The target is an mRNA interferase from Lachnospiraceae.

Target sequence: MLVVQRGDIYLADLGEGVGSEQRGERPVLIVQNNKGNIFSPTVTVLPITTKIHKSEGMPTHVIIDDLKVLTEKSAIMAEQITTIDKTKLIRKLGILDKQFMSKVVNPKLLIQLGFYVEDKKEWRKHY

Starting antibody Fv, with each chain numbered sequentially: VH: QVQLVQSGAEVKKPGASVKVSCKASGYTFTSDAIHWVRQAPGQGLEWMGYIDPKSGGTKYAQNFQDRVTMTRDTSISTAYMELSRLRSDDTAVYYCARVGNWDTFSGGLLYWGQGTTVTVSS VL: DIVMSQSPSSLSASVGDRVTITCKSSESLADPDDGQSFLAWYQQKPGKSPKLLIYWGSKRESGVPDRFSGSGSGTDFTLTISSLQPEDFATYYCQQVLNAYTFGQGTKLEIK

Predicted starting complex, target first:
Amino acid sequence: MLVVQRGDIYLADLGEGVGSEQRGERPVLIVQNNKGNIFSPTVTVLPITTKIHKSEGMPTHVIIDDLKVLTEKSAIMAEQITTIDKTKLIRKLGILDKQFMSKVVNPKLLIQLGFYVEDKKEWRKHY
Amino acid sequence: QVQLVQSGAEVKKPGASVKVSCKASGYTFTSDAIHWVRQAPGQGLEWMGYIDPKSGGTKYAQNFQDRVTMTRDTSISTAYMELSRLRSDDTAVYYCARVGNWDTFSGGLLYWGQGTTVTVSS
Amino acid sequence: DIVMSQSPSSLSASVGDRVTITCKSSESLADPDDGQSFLAWYQQKPGKSPKLLIYWGSKRESGVPDRFSGSGSGTDFTLTISSLQPEDFATYYCQQVLNAYTFGQGTKLEIK
């Protein structure tokens, strides 16, 4: 079984940050491919926030309400994508299912990266 | 091109330690883990562990966990494997190896050192 | 650590024969995202370092002849040499590359 896999939610130490960067200990979603998760010293993650009131109209946010993984309703912030050293991962909190990753998270990543995504309700609310 | 060059053969007595070096060239040393694999005479390959040269972090195979130490010196692009409390069944060829480049996702040990023979005899 | 079991431990074959070697893991090696397997195959000739043949279960490393192929999924894997050549005399190893990177015990292939 993979130690770190795509779709995992980890508590991670993002450190002090610079400017508008996310910082401190917070949940992150692993979005790196699993070959990278095995062989790279770093991982690519999306920070997670409980400040969900800021998510309305955000085409790059994914709302999650999975109380088995997180203690409260939260938002995954695809626009805050970042790469951290694996040593910043503190502990695994849970995992999102594969369908949710492919049908909900991946489109938001593509929107953030400037790719065309098939017309779904979420991205019609562009900023 | 990527090369891994190991230190020379060693003869040791039971109870001693051995430290094998692996000097890397042809790539950025801190970019990829260095693995250590041994092979006793007439026997199969046995994975011992790896070191991440950037962080110094290690992962060891369970049956070596209490006797092996892997280190590196990034200033000379060299990884080390030290095995302590040697016994006669530690007689083997010890290899260092590296995975293929991450950007091609070569998912195996592509680059190998020439091997270092360690003989443990009383 | 994941246990890798290879069979047979040795075999003899003639030039031109089709040869198969099997490898079984104690747990699934599948990538849950794309179904590729975290498994590699190596060839080792006497006195030489191992040579990577196959990675991700079925992908040939550059320069490896197309007579070598890997197949299988989950816990069961096969290396096939479709037409054995004299230079294929060697010992072959599977290795899981998912966690703790363990090897199978090897299969010695002798040419009659």
């Amino acid at each position: 079984m993979l130690v770190v896999q795509r779709g995992d939610i980890y508590l991670a130490d993002l450190g002090e940050g610079v400017g508008s960067e996310q910082r401190g200990e917070r949940p992150v979603l692993i979005v790196q491919n699993n070959k990278g998760n095995i062989f790279s010293p770093t991982v690519t993650v999306l920070p997670i926030t409980t400040k969900i009131h800021k998510s309305e109209g955000m085409p790059t946010h994914v709302i999650i309400d999975d109380l088995k993984v997180l203690t409260e309703k939260s938002a995954i912030m695809a626009e805050q994508i970042t790469t951290i050293d694996k040593t910043k991962l503190i502990r695994k909190l849970g995992i999102l299912d594969k369908q949710f990753m492919s049908k909900v998270v991946n489109p938001k990543l593509l929107i953030q990266l400037g790719f065309y995504v098939e017309d779904k309700k979420e991205w019609r609310k562009h900023y | 091109q990527v090369q891994l060059v190991q230190s020379g053969a060693e003869v040791k007595k039971p109870g001693a330690s051995v430290k094998v070096s692996c000097k890397a060239s042809g790539y950025t040393f801190t970019s990829d883990a260095i693995h250590w694999v041994r092979q006793a005479p007439g026997q199969g390959l046995e994975w011992m562990g790896y070191i991440d040269p950037k962080s110094g972090g290690t992962k060891y195979a369970q049956n070596f966990q209490d006797r092996v130490t892997m280190t590196r010196d990034t200033s000379i692009s060299t990884a080390y494997m030290e095995l302590s409390r040697l016994r006669s069944d530690d007689t083997a060829v010890y290899y260092c190896a590296r995975v293929g480049n991450w950007d091609t996702f070569s998912g195996g040990l592509l680059y190998w050192g020439q091997g270092t023979t360690v003989t443990v005899s009383s | 650590d994941i246990v890798m079991s290879q069979s047979p431990s040795s075999l003899s074959a003639s030039v031109g024969d089709r040869v198969t070697i099997t490898c079984k893991s104690s747990e699934s090696l599948a990538d849950p995202d794309d179904g590729q397997s975290f498994l590699a195959w190596y060839q080792q000739k006497p006195g030489k370092s191992p040579k990577l043949l196959i990675y991700w279960g079925s992908k040939r490393e550059s320069g490896v002849p197309d007579r070598f192929s890997g197949s299988g999924s989950g816990t069961d894997f096969t290396l096939t040499i479709s037409s054995l050549q004299p230079e294929d005399f060697a010992t072959y190893y599977c290795q899981q590359v998912l966690n703790a990177y363990t090897f199978g015990q090897g299969t010695k292939l002798e040419i009659k």

All structures and binding outcomes described here are computed predictions, not measurements.

What happens with light F38S+L98I? The variant scores below the parent sequence. Light F38, in CDR-L1, lies against target L2, N34, K35 and I38, while light L98, in CDR-L3, covers target M1 and L2. Serine is too small to replace a ring, and isoleucine moves leucine's branch closer to the backbone. Either mutation could be responsible, and the variant's placement is too uncertain to separate them.

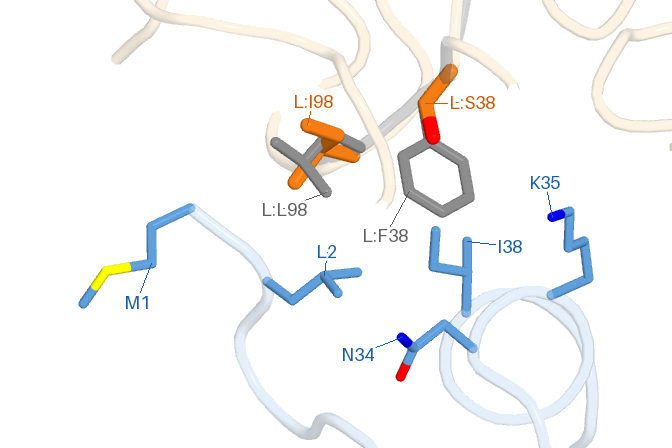
Light F38S+L98I overlaid on the parent's pose, with old side chains in gray, new ones in orange, and target M1, L2, N34, K35 and I38 in blue. In every panel, a dashed line is a polar contact in that particular model; only those that persist from model to model count as bonds in the text.

How does heavy V99G fare? It underperforms in silico. This CDR-H3 valine rests against target F39, and the glycine variant has no reliable modelled position. Removing the side chain probably uncovers part of that hydrophobic ring and may also loosen the loop.

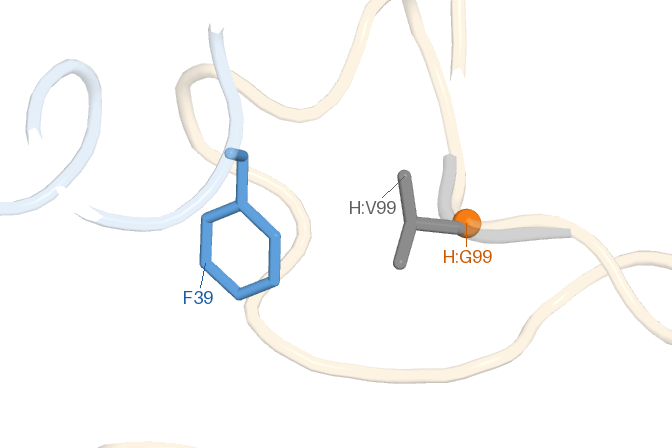
Heavy V99G overlaid on the parent's pose, beside target F39.

What does light N99S do? It scores below the parent sequence. The asparagine, in CDR-L3, only grazes target M1, and serine is another small polar residue. Yet the variant cannot be placed on the target with confidence, a result that so faint a contact does not explain.

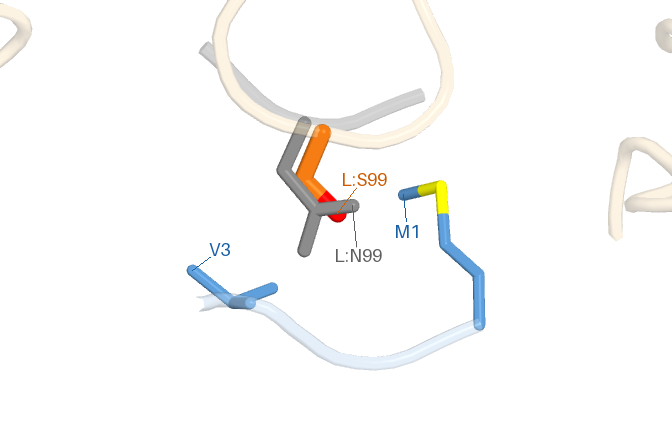
Light N99S with target M1 and V3.

And light W56D, in CDR-L2? The parent sequence outperforms it in silico. The tryptophan lies along target K35, where a ring can shelter the lysine's hydrocarbon stem. Aspartate offers an opposite charge but little surface, and no dependable complex emerges. This position seems to need a broad side chain more than an acid.

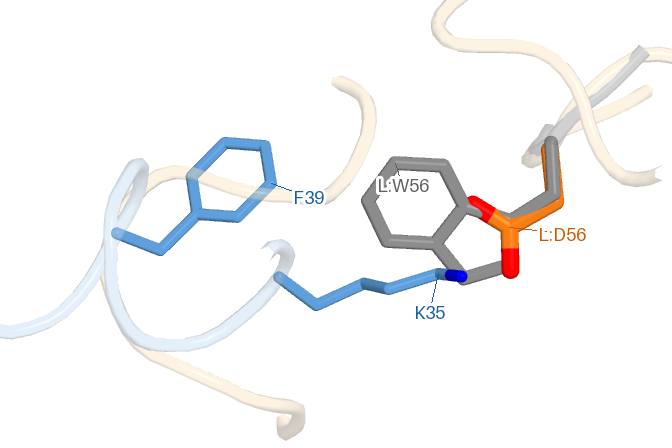
Light W56D overlaid on the parent's pose, near target K35 and F39.

Where does light F38M land? Below the parent sequence, and with an uncertain binding geometry. Methionine is still hydrophobic, but it puts a flexible chain where a flat ring met target L2, N34, K35 and I38. Together with the earlier serine variant, this suggests that the ring's shape matters.

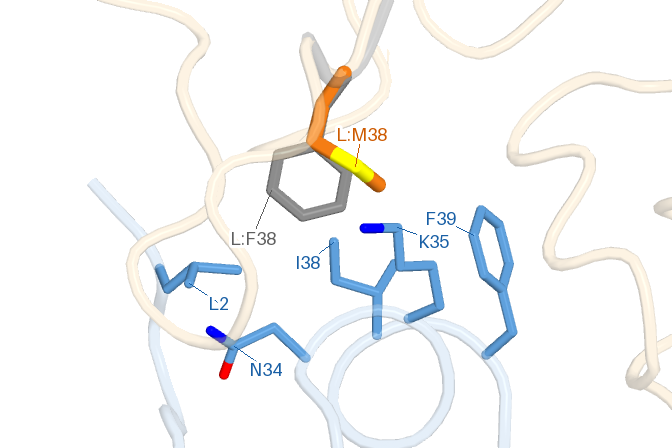
Light F38M overlaid on the parent's pose, among target L2, N34, K35, I38 and F39.

What is the effect of light P32L? The variant underperforms in silico. This CDR-L1 proline touches target L2, and its backbone hydrogen-bonds to target K98. The leucine's contacts cannot be assigned reliably. Proline restricts the backbone, so it may hold the loop in a shape that serves both interactions.

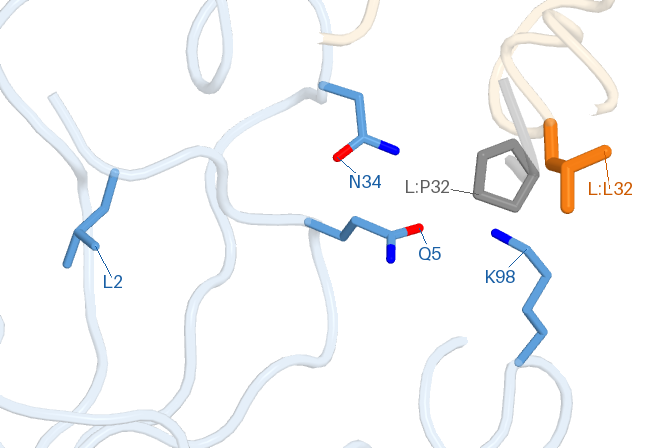
Light P32L with target L2, Q5, N34 and K98.

How does heavy D52Y compare? It outperforms the parent sequence in silico and is carried forward. The aspartate, in CDR-H2, hardly reaches target P41. Tyrosine settles against that proline and hydrogen-bonds to target K86. The gain plausibly comes from greater reach, with a ring suited to proline's nonpolar surface and a hydroxyl available for polar contact.

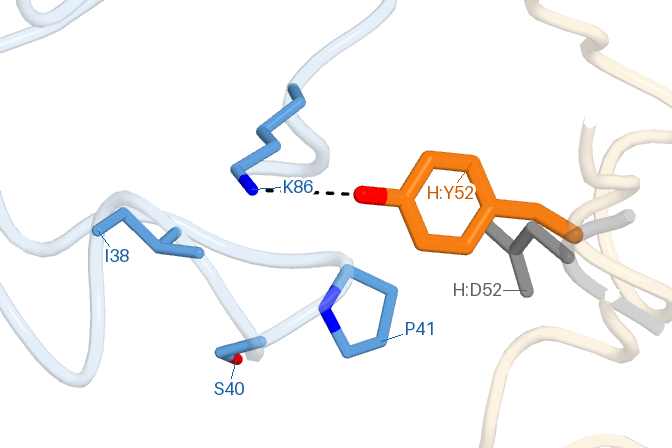
Heavy D52Y with target I38, S40, P41 and K86.

What about light D34E? It scores far below the new parent sequence. The CDR-L1 aspartate forms a salt bridge with target K35, whereas the glutamate variant has no trustworthy modelled arrangement. Since the charge is unchanged, the longer side chain may be hard to accommodate in this part of the loop.

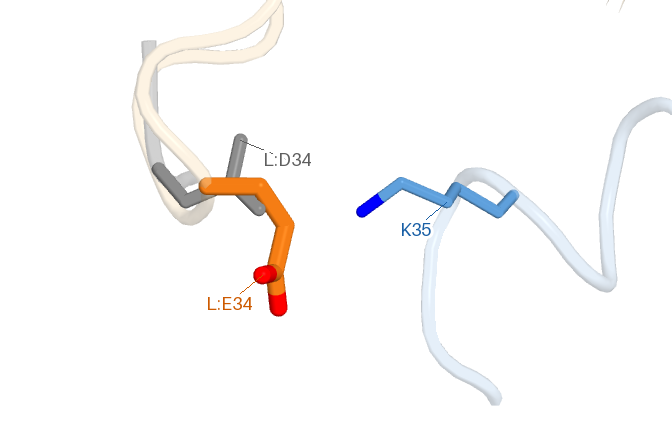
Light D34E beside target K35.

How does heavy V99P turn out? It underperforms by a wide margin in silico, and the complex becomes uncertain. Proline is nonpolar and close to valine in size, but it constrains the backbone and lacks an amide hydrogen. With glycine also disfavored, valine probably supplies both a surface for target F39 and a suitable CDR-H3 shape.

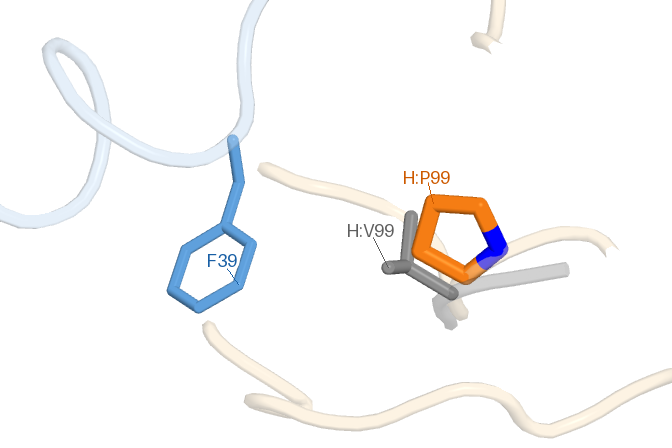
Heavy V99P beside target F39.

What comes of light Q36E+Y101F? The pair scores above the parent sequence, and both mutations are kept. In CDR-L1, light E36 stays against target K35 and turns glutamine's hydrogen bond into a salt bridge. In CDR-L3, light F101 keeps tyrosine's contact with target F39 and adds target I38, a nonpolar patch that may prefer a ring without a hydroxyl. Heavy Y52 also comes to rest against target K86. Both mutations make chemical sense, but neither can be credited alone.

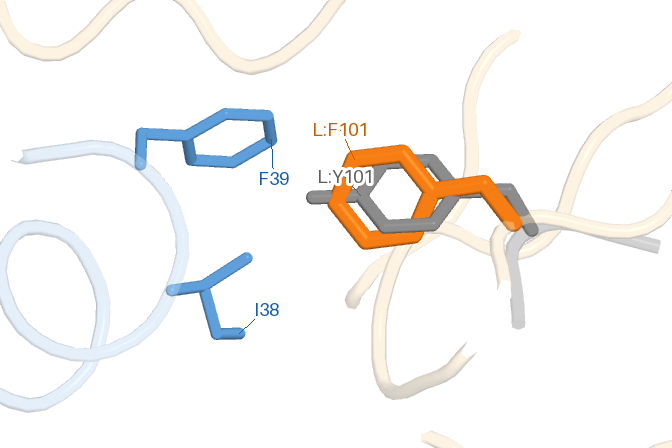
Light Y101F with target I38 and F39.

Does light D33E change the picture? It scores about level with the parent sequence and is not kept. The CDR-L1 aspartate hydrogen-bonds to target N34, while glutamate only brushes target R6, N34 and K98. That bond appears dispensable, at least while the residue remains acidic.

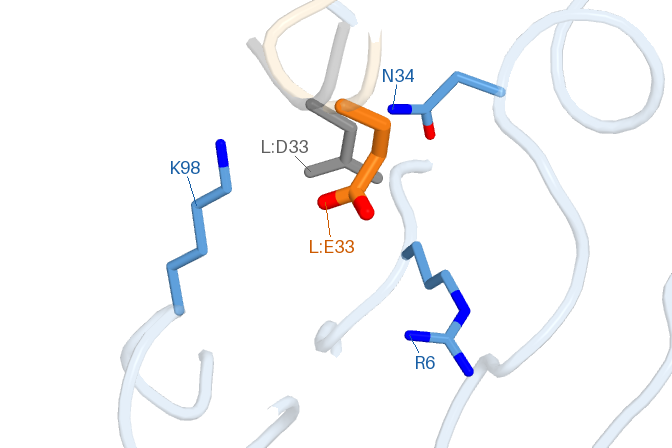
Light D33E with target R6, N34 and K98.

What does heavy S55R bring? The result is roughly a tie, so serine stays. This CDR-H2 position trades contact with target T87 for contact with target D85. Arginine next to aspartate looks attractive, but no salt bridge is modelled, and the exchange seems to be an even one.

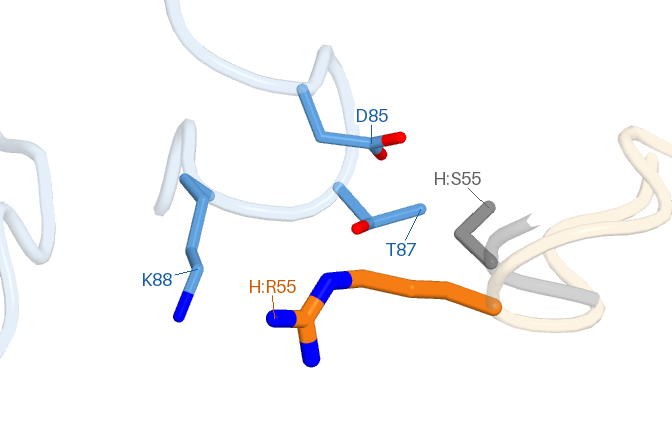
Heavy S55R with target D85, T87 and K88.

How does light D34T do? It outperforms the parent sequence in silico and replaces it. Threonine gives up the salt bridge to target K35 and makes no persistent contact of its own. That lysine also loses its salt bridge with light D31 and its packing against light E36 and F38. These losses do not explain the improvement. One possibility, consistent with the glutamate result, is that the loop prefers a compact residue here and has no need of its charge.

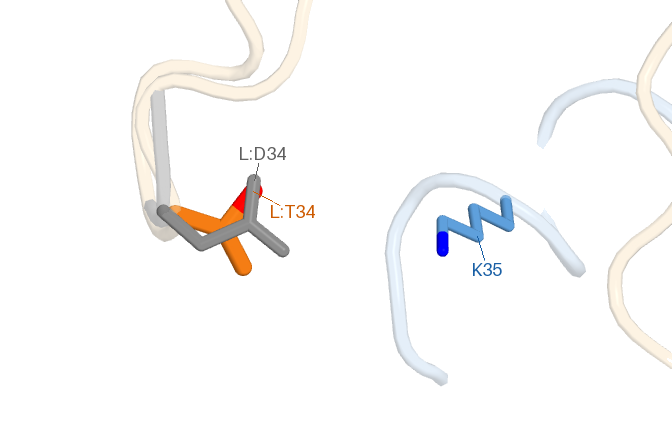
Light D34T beside target K35.

And heavy F105L, in CDR-H3? It is about on par with the parent sequence, which keeps its phenylalanine. The ring touches target K35, whereas leucine finds no lasting partner on the target. That contact apparently contributes little.

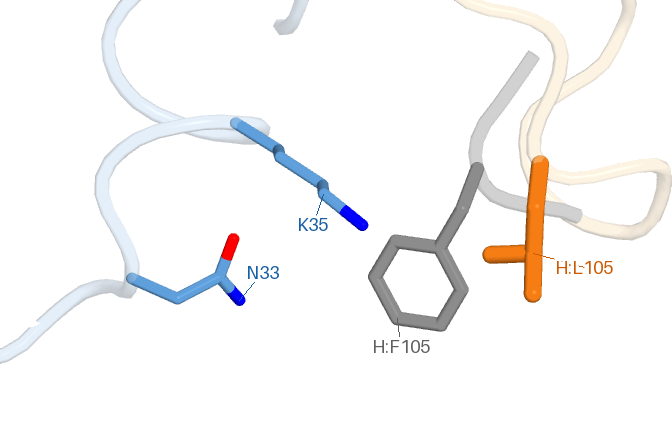
Heavy F105L with target N33 and K35.

What happens with light W56Y? The variant scores above the parent sequence and is adopted. Like tryptophan, tyrosine lies against target K35 and F39. Elsewhere, light F38 regains contact with target K35, and heavy Y52 adds a hydrogen bond to the backbone of target S40, although light K59 now sits near the like charge of target K35. A smaller ring may let the interface settle while preserving the aromatic surface that aspartate lacks.

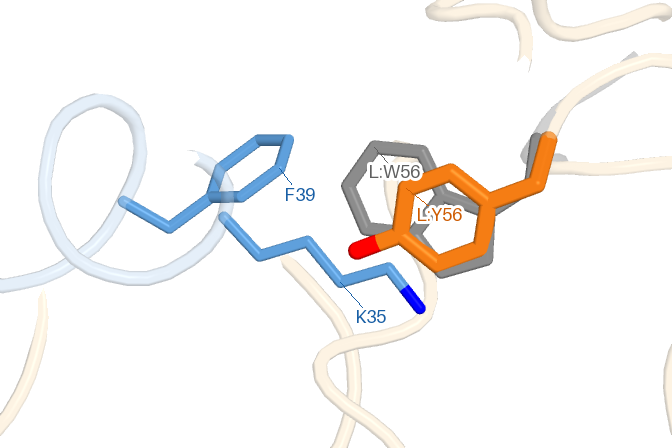
Light W56Y with target K35 and F39.

Where does light D33L fall? It underperforms the parent sequence in silico. Leucine replaces the hydrogen bond to target N34 with packing against target R6 and N34. Glutamate loses the same bond without evident cost, so the likelier problem is an uncharged, greasy side chain in polar surroundings that include an arginine.

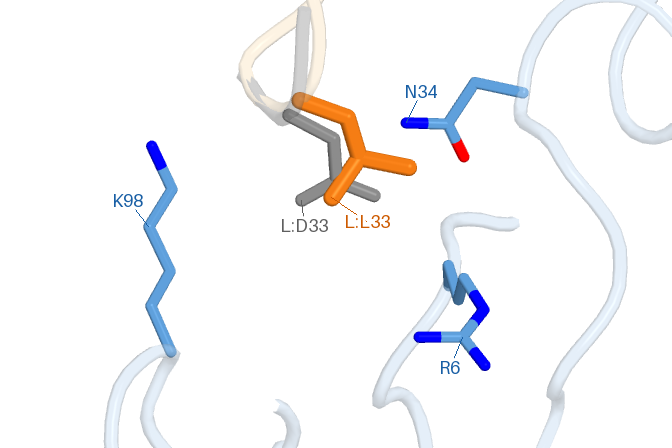
Light D33L with target R6, N34 and K98.

How does heavy Y52Q+S55H compare? It roughly matches the parent sequence and is not carried forward. Heavy Y52 contacts target S40, P41 and K86, with hydrogen bonds to the S40 backbone and to K86. Glutamine retains target P41 and bonds to the backbone of target F39 instead. Heavy H55 leans on target P41 and T87, where serine only skimmed target D85 and T87. Heavy K54 also gains contact with target P41 and a salt bridge to target D85. The new interactions may offset those lost with the tyrosine.

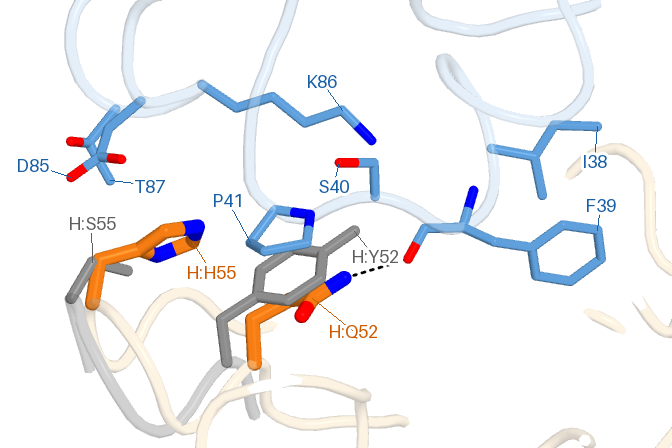
Heavy Y52Q+S55H with target I38, F39, S40, P41, D85, K86 and T87.

The best design overall combines heavy D52Y with light D34T+Q36E+W56Y+Y101F. It scores far above the starting sequence, and its interface is predicted with confidence.

Final sequence: VH: QVQLVQSGAEVKKPGASVKVSCKASGYTFTSDAIHWVRQAPGQGLEWMGYIYPKSGGTKYAQNFQDRVTMTRDTSISTAYMELSRLRSDDTAVYYCARVGNWDTFSGGLLYWGQGTTVTVSS VL: DIVMSQSPSSLSASVGDRVTITCKSSESLADPDTGESFLAWYQQKPGKSPKLLIYYGSKRESGVPDRFSGSGSGTDFTLTISSLQPEDFATYYCQQVLNAFTFGQGTKLEIK

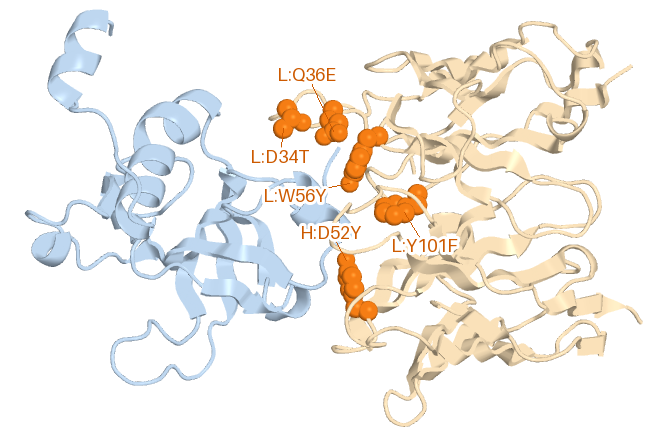
The whole final complex, with the target in pale blue, the binder in pale orange, and side chains that differ from the start as orange spheres.

For this target, the predictions favor a binder that covers the helical residues K35, I38 and F39 with aromatic and nonpolar side chains. In the best design these include phenylalanine at light 38 and 101, tyrosine at light 56 and valine at heavy 99. Light P32 and L98 extend the surface to the target's N-terminus, where light N99 hydrogen-bonds to the backbone of target M1.

Around that core, the favored design pairs light E36 with target K35 and has light D31 and D33 hydrogen-bond to target N34. Light 33 accepts either acid, while light 34 does better with threonine than with either. At the patch around target P41, tyrosine is preferred to aspartate at heavy 52, though glutamine together with histidine at heavy 55 does about as well. Heavy 55 also tolerates arginine, and heavy 105 tolerates leucine.

The predictions argue against removing the rings at light 38 and 56, placing glycine or proline at heavy 99, and using leucine at light 32 or 33, glutamate at light 34 or serine at light 99. They also give no reason to surround target K35 with as many acids as possible, since the modelled value of a negative charge depends on where it sits and what it replaces.